Designing a minibinder against a Chloroflexota heme-binding protein

This site mixes arginines, which are costly to bury without polar partners, with nonpolar patches on helices and a strand. A binder has to accommodate both kinds of chemistry on one face.

The target is a heme-binding protein from Chloroflexota, possibly one domain of it: MSITLSEAQRIMDAAIAKAENLNIKITVSVVDNGGRTIAVNRMDGAIWASTYGSLGKAVGASAFGRPSGVMQARANEPTPSGVAQASGGHMILGQGAVPIIRDGNIEGACGVGGGTSEQDEECATAGVATI

The starting design is a 94-residue minibinder: GITFFAVKLKPKDGAKKPAYVAEEHARRMREELKEESKKNPESAKVKVESMGGYVDIWAPNKKAKKLVEKLIKLLAKELGAEPTVKEYDLPSSN

The predicted pose of the binder on its target:
């Protein structure tokens, strides 16, 4: 089963609240279990590039069922590299996204851009914790 | 929540390929978890995959996490490999 729009909104609100606590400006993206966009919210003043960064990282986390930071460490390995390239630019193997896993099933992912890689992951993690 | 383990395996014998050692570590981990699940059914919910020289493990509860931590070290020692472990806490409701 995949996450709902209502759940995505809760995730994004909490991720943004965390970003405010950290005094950073982010874009947060939530994708379904097929890496398809459910919602994207960009805070006022977040760098425009973070829209694509948050979404691509979420796609990576959804596709591999792993935090995208795990895949960053392996980005030069044949399979992760090949999958990212085969995605046609839709997948970014960079830290800042976490998968949403319920009852052993990948149900989606949350990705964040705009802070440091560690802050982005922290915001994504805070968001997913609410559902 | 889920504890995710990324376990990088470096064979002490430089002639051994990390990917082969990781595949064998993962295979033995699955066998040990299956045997433990006869007593503790939650052990059957642990997912184990190998990728390159890594073993990736999703442990869905505290009891499984403790068992996985023990098995990572034990099986790495049996295979003559040094494990480097990075943990992630994946907050997951339910």
């Amino acid at each position: 089963m995949s996450i709902t729009l209502s759940e995505a909104q809760r995730i994004m609100d909490a991720a943004i609240a965390k970003a405010e606590n950290l005094n950073i400006k982010i874009t947060v993206s939530v994708v379904d279990n097929g890496g398809r966009t459910i919602a994207v919210n960009r805070m006022d003043g977040a760098i425009w590039a973070s829209t694509y960064g948050s979404l691509g990282k979420a796609v990576g986390a959804s596709a591999f069922g792993r935090p995208s930071g795990v895949m960053q460490a392996r980005a030069n390995e044949p399979t992760p590299s090949g999958v990212a390239q085969a995605s046609g630019g839709h997948m970014i193997l960079g830290q800042g996204a976490v998968p949403i896993i319920r009852d052993g099933n990948i149900e989606g992912a949350c990705g964040v851009g705009g802070g440091t890689s560690e802050q982005d992951e922290e915001c994504a993690t805070a968001g997913v914790a609410t559902i | 929540g889920i504890t995710f383990f990324a376990v990088k395996l470096k064979p002490k014998d430089g002639a051994k390929k990390p990917a082969y050692v990781a595949e064998e570590h993962a295979r033995r981990m699955r066998e040990e978890l299956k045997e433990e699940s006869k007593k503790n059914p939650e052990s059957a919910k642990v997912k184990v995959e190998s990728m390159g020289g890594y073993v990736d493990i999703w442990a869905p509860n505290k009891k499984a996490k403790k068992l996985v931590e023990k098995l990572i070290k034990l099986l790495a020692k049996e295979l003559g490999a040094e494990p480097t472990v990075k943990e992630y806490d994946l907050p997951s409701s339910n």

All structures here, and every gain or loss in binding, are computed and have not been checked by experiment.

At the start, the binder's strands lie against a helical region of the target, and its tail reaches target Ile101 and Ile131. Substitutions always refer to the binder. Each candidate is made from and compared with the running best, initially the starting design.

What does A6L/Y54R/D56S do?

Prediction: It is expected to hurt greatly, and no reliable binding mode emerges. Binder Ala6 only grazed target Arg74, but Tyr54 lay against it, and Asp56 formed salt bridges with target Arg66 and Arg74. Removing an acid while adding a positive charge probably leaves these arginines poorly matched.

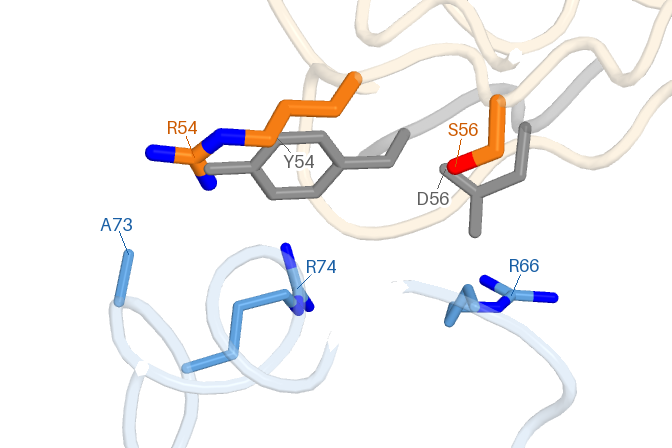
Y54R and D56S near target Arg66, Ala73 and Arg74, with old side chains gray, new ones orange and target residues blue. Only one of the repeated predictions is pictured each time, with dashes for its possible hydrogen bonds; a bond that most other predictions lack is treated as absent in the text.

How does A6S/Y54W/S93T fare?

Prediction: It is predicted to be harmless but no better, so the starting design stays. Binder Ser6 gains a hydrogen bond to target Arg74, and Trp54 keeps the contact with that arginine while reaching Glu77. Thr93 rests against target Arg102 and Ile131 but lacks the serine's hydrogen bond to the Ile131 backbone. Gains and losses may cancel.

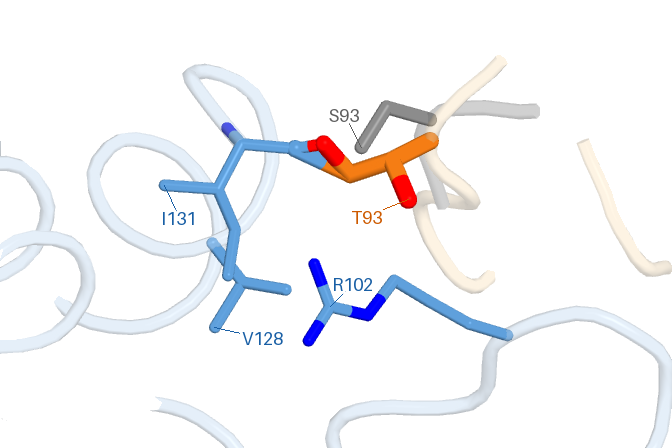
S93T beside target Arg102, Val128 and Ile131.

What follows from D56Y/S93M?

Prediction: The pair is expected to hurt badly, leaving no dependable model of the complex. Tyrosine cannot supply the charge that binder Asp56 offered the target's arginines, and methionine lacks the hydroxyl of Ser93, which bonded to the target's backbone. Either loss could matter.

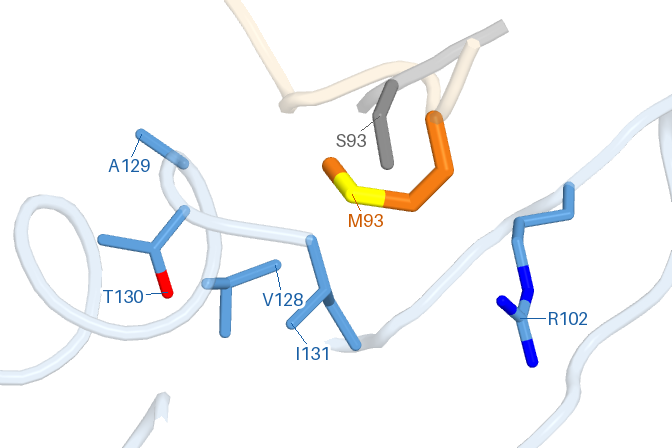
S93M with target Arg102, Val128, Ala129, Thr130 and Ile131.

What is the effect of F4Y/D89Y/S92M?

Prediction: These substitutions are expected to help, and the candidate becomes the running best. Binder Ser92 hydrogen-bonded to the backbone of target Ile101; Met92 instead spreads across Ile100, Ile101, Arg102, Val128 and Ile131. A flexible, nonpolar side chain suits this largely greasy patch and plausibly drives the gain, though it is not tested alone.

In the first strand, Tyr4 keeps the phenylalanine's contacts with target Arg66 and Val70 and adds Pro67. Position 89 has no lasting contact before or after. Elsewhere, binder Ala6 now meets target Val70, while Leu90 leaves target Pro67 and Ser93 stops packing against target Ile131.

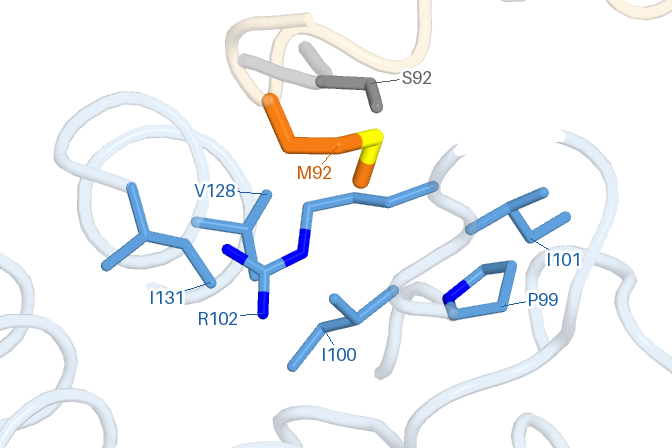
S92M among target Pro99, Ile100, Ile101, Arg102, Val128 and Ile131.

What about Y54E/D56W?

Prediction: The change is predicted to be very harmful, with no trustworthy placement of the binder. The ring of binder Tyr54 no longer covers target Arg74, and bulky tryptophan replaces the salt-bridging Asp56. An acid at position 54 apparently cannot stand in for the one lost at 56.

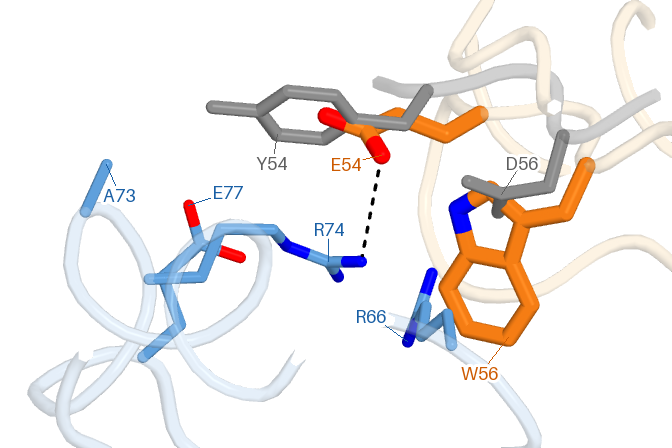
D56W and Y54E near target Arg66, Ala73, Arg74 and Glu77.

How does A6S/E49Q/M92A compare?

Prediction: It is expected to hurt. Binder Ser6 stays against target Val70 and adds a hydrogen bond to Arg74, but the salt bridge from Glu49 to target Arg66 becomes a hydrogen bond from neutral Gln49. Ala92 only brushes target Ile101 and Arg102, vacating most of the methionine's patch. These losses probably outweigh the new bond.

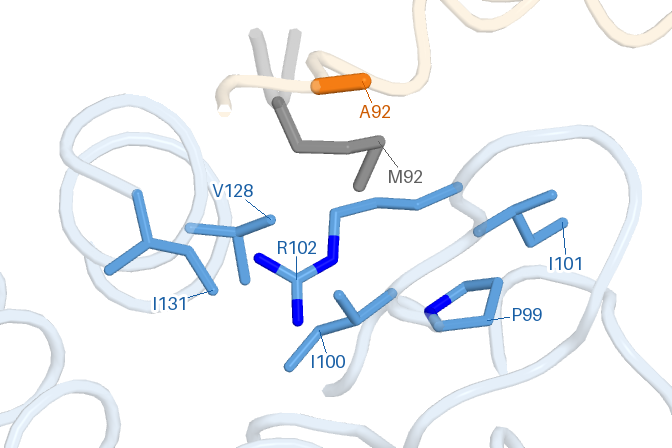
M92A facing target Pro99, Ile100, Ile101, Arg102, Val128 and Ile131.

What happens with E49L/Y88R/N94Q?

Prediction: A large loss is expected, and the model settles on no convincing complex. Leucine cannot replace the salt bridge from binder Glu49 to target Arg66, and arginine puts a charge where Tyr88 covered nonpolar target Pro67 and Val70. Binder Asn94 hardly met target Arg102 and Asp103, making it a less likely cause.

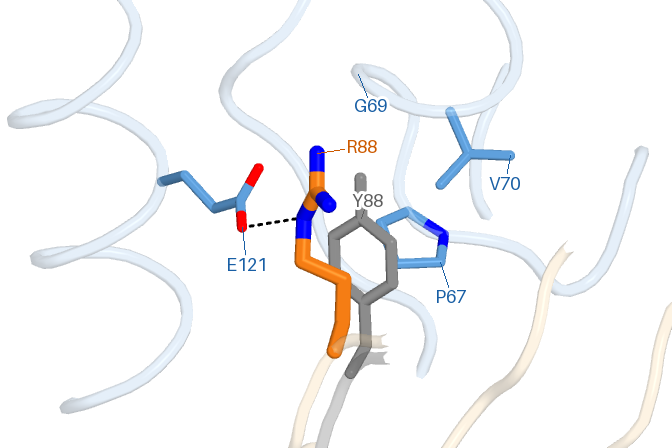
Y88R near target Pro67, Gly69, Val70 and Glu121.

What does A6S/N61S bring?

Prediction: It is predicted to be helpful and is carried forward as the running best. Like the alanine, binder Ser6 touches target Val70, but its small hydroxyl also hydrogen-bonds to Arg74. Loop position 61 makes no persistent contact as either residue. The new bond is the likelier explanation, although the earlier candidates containing A6S did not improve and an indirect effect of N61S remains possible.

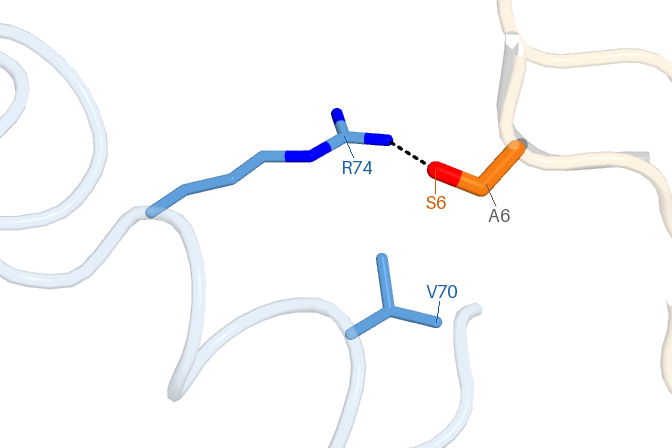
A6S beside target Val70 and Arg74.

How does the design respond to E49P/D56N?

Prediction: This is expected to hurt severely, and no credible arrangement is found. Binder Glu49 and Asp56 both paired with target Arg66, and both charges are gone. Asparagine keeps roughly the aspartate's shape, which points toward charge, but proline may also distort its strand.

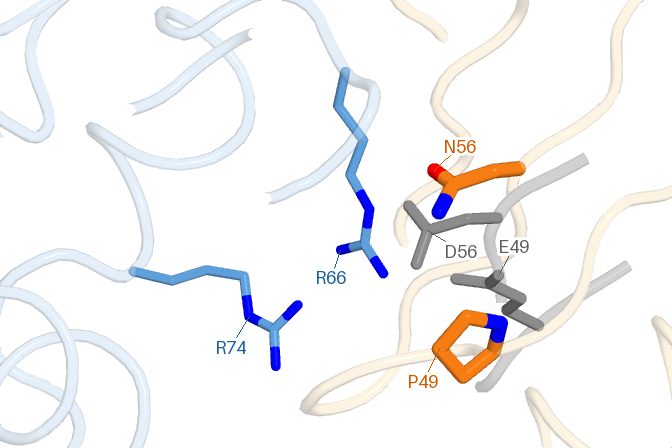
D56N and E49P with target Arg66 and Arg74.

Where does E49Q/D56Y/Y88K lead?

Prediction: It is predicted to be very harmful, and the binder docks differently. Having lost their salt bridges to the target's arginines, Gln49 bonds to the backbone of target Pro99 and Tyr56 lies against target Ile101. Lys88 holds no consistent contact, whereas the tyrosine covered target Pro67 and Val70. The acids may be what orients the binder.

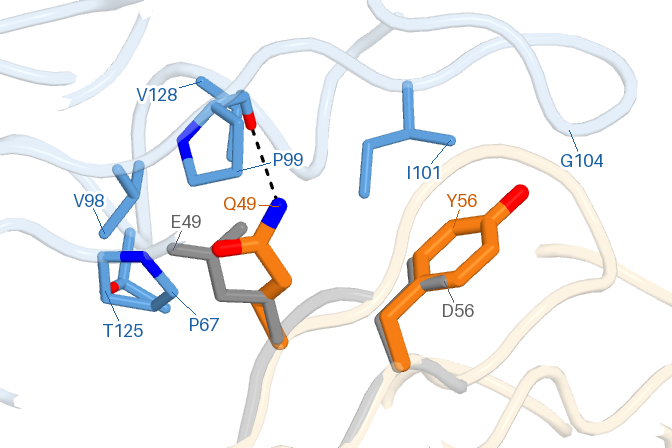
E49Q and D56Y, with the old binder laid onto the new pose, near target Pro67, Val98, Pro99, Ile101, Gly104, Thr125 and Val128.

What comes of I2V/L90G?

Prediction: The pair is expected to hurt greatly. Binder Ile2 touched target Ile101 and Leu90 touched target Pro99; neither smaller replacement keeps a stable contact. Binder Pro91 also loses target Val128, and Met92 loses target Ile100 and Arg102. Glycine's flexibility may loosen the tail, beyond the direct loss of nonpolar surface.

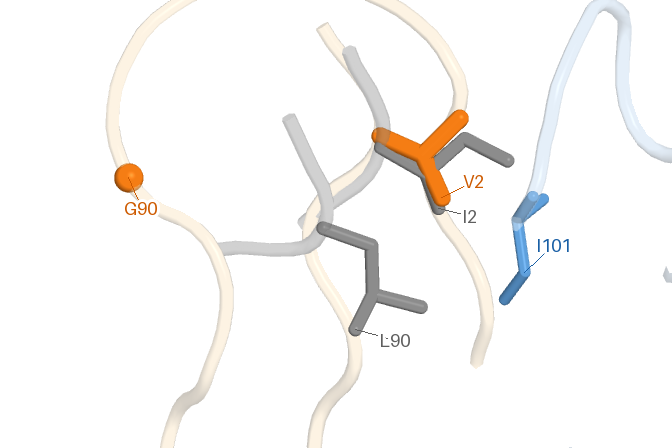
L90G and I2V with target Ile101, the old binder laid onto the new pose.

How does E49N/Y54R/Y88F turn out?

Prediction: It is predicted to be strongly harmful, with the binder's position unresolved. Phenylalanine retains the kind of ring that binder Tyr88 laid on target Pro67 and Val70. Suspicion therefore falls more on removing the acid beside target Arg66 and placing a positive charge beside target Arg74.

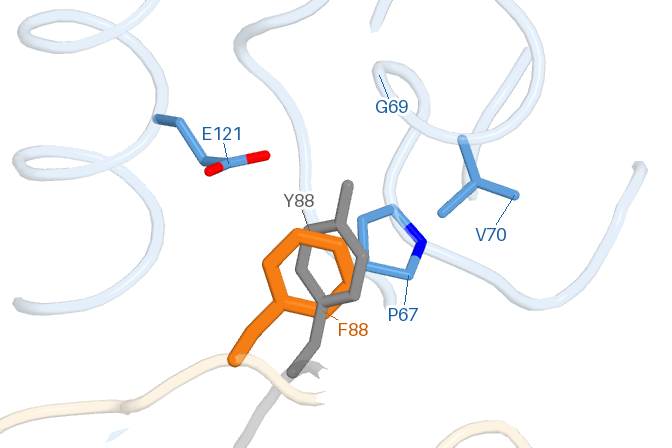
Y88F near target Pro67, Gly69, Val70 and Glu121.

What should S6L/E49D/P91V do?

Prediction: It is expected to hurt badly, again without a reliable complex. Leucine cannot make the hydrogen bond from binder Ser6 to target Arg74. Aspartate keeps the charge at position 49 but may fall short of target Arg66, and valine lacks the rigid ring that Pro91 set against target Thr125, Val128 and Ala129. Their shares cannot be separated.

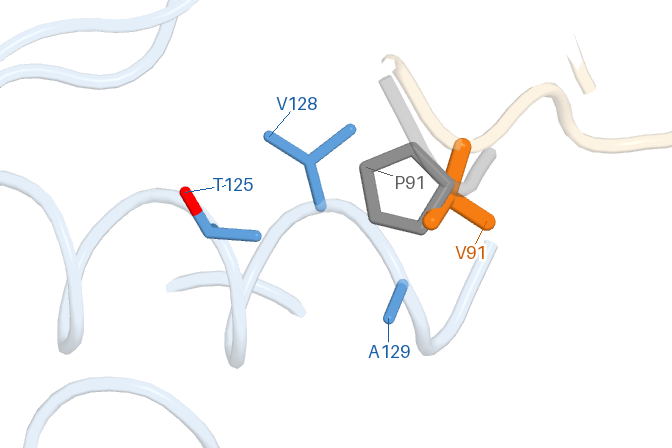
P91V beside target Thr125, Val128 and Ala129.

What is the outcome of Y54E/Y88K?

Prediction: The combination is predicted to be harmful. Binder Glu54 still lies against target Arg74 but sits near the like-charged Glu77. Lys88 keeps the tyrosine's contact with target Pro67 and gains a salt bridge to Glu121, yet gives up Val70. Binder Tyr4 also loses a hydrogen bond that it makes to target Arg74 in the running best. The new ion pair apparently cannot repay these costs.

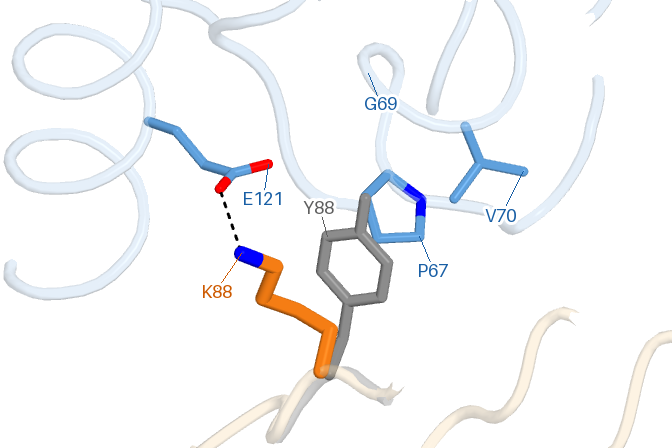
Y88K with target Pro67, Gly69, Val70 and Glu121.

And what of Y88K/M92S?

Prediction: It is expected to hurt. Binder Lys88 again trades target Val70 for a salt bridge with Glu121, and Leu90 regains target Pro67. Ser92 merely skims target Ile101, uncovering the patch that methionine filled. As with M92A, the result is consistent with a need for nonpolar bulk here.

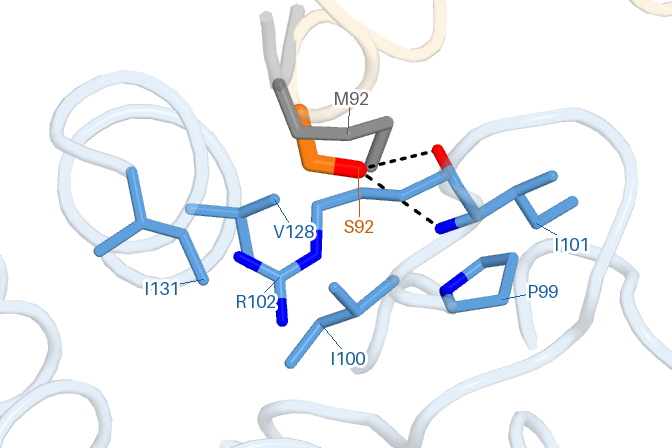
M92S facing target Pro99, Ile100, Ile101, Arg102, Val128 and Ile131.

What does D56N/S93P do?

Prediction: It is predicted to be very harmful, yielding no dependable binding mode. Asparagine removes the charge that binder Asp56 presented to target Arg66 and Arg74. Proline has neither a backbone NH nor a hydroxyl, so it probably disrupts the hydrogen bonds between binder Ser93 and the backbone of target Ile131.

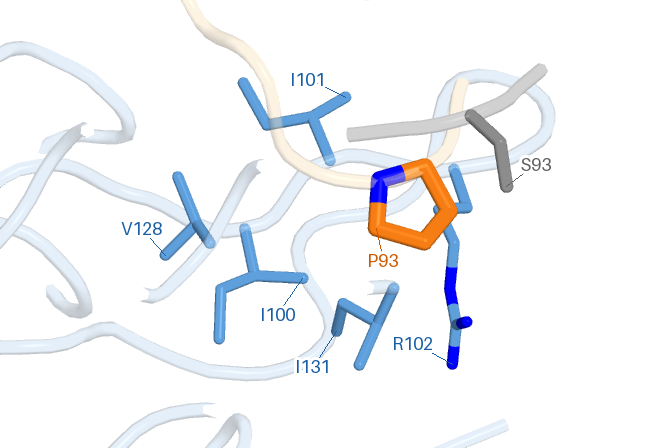
S93P, laid onto the earlier design's pose, near target Ile100, Ile101, Arg102, Val128 and Ile131.

The best design overall carries F4Y/A6S/N61S/D89Y/S92M. It is predicted to be far better than the start, with a confidently modelled interface.

Its sequence is: GITYFSVKLKPKDGAKKPAYVAEEHARRMREELKEESKKNPESAKVKVESMGGYVDIWAPSKKAKKLVEKLIKLLAKELGAEPTVKEYYLPMSN

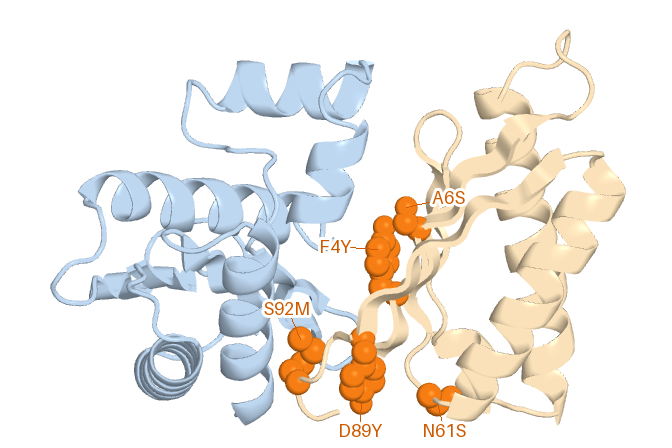
The whole final complex, with the target pale blue, the binder pale orange and side chains that differ from the start as orange spheres.

The predictions favor acids at binder positions 49 and 56, with Glu49 meeting target Arg66 and Asp56 meeting both Arg66 and Arg74. Every candidate that changes either fares worse, though always alongside other substitutions. Around the arginines, they favor Tyr4 and a small Ser6 as hydrogen-bond partners and an aromatic ring at 54. Binder Trp58 against target Arg66, and Met51 against target Phe64, Met71 and Pro80, also contribute contacts but are never varied.

For the nonpolar patches, the predictions favor Tyr88 over target Pro67 and Val70, full-sized Ile2 and Leu90, Pro91 on the target's helix, and a long nonpolar side chain such as methionine at 92, followed by Ser93 bonding to the target's backbone. They argue against neutralizing the acids, placing a charge at 54 or 88, putting leucine at 6, and trimming the nonpolar side chains at 2, 90 and 92.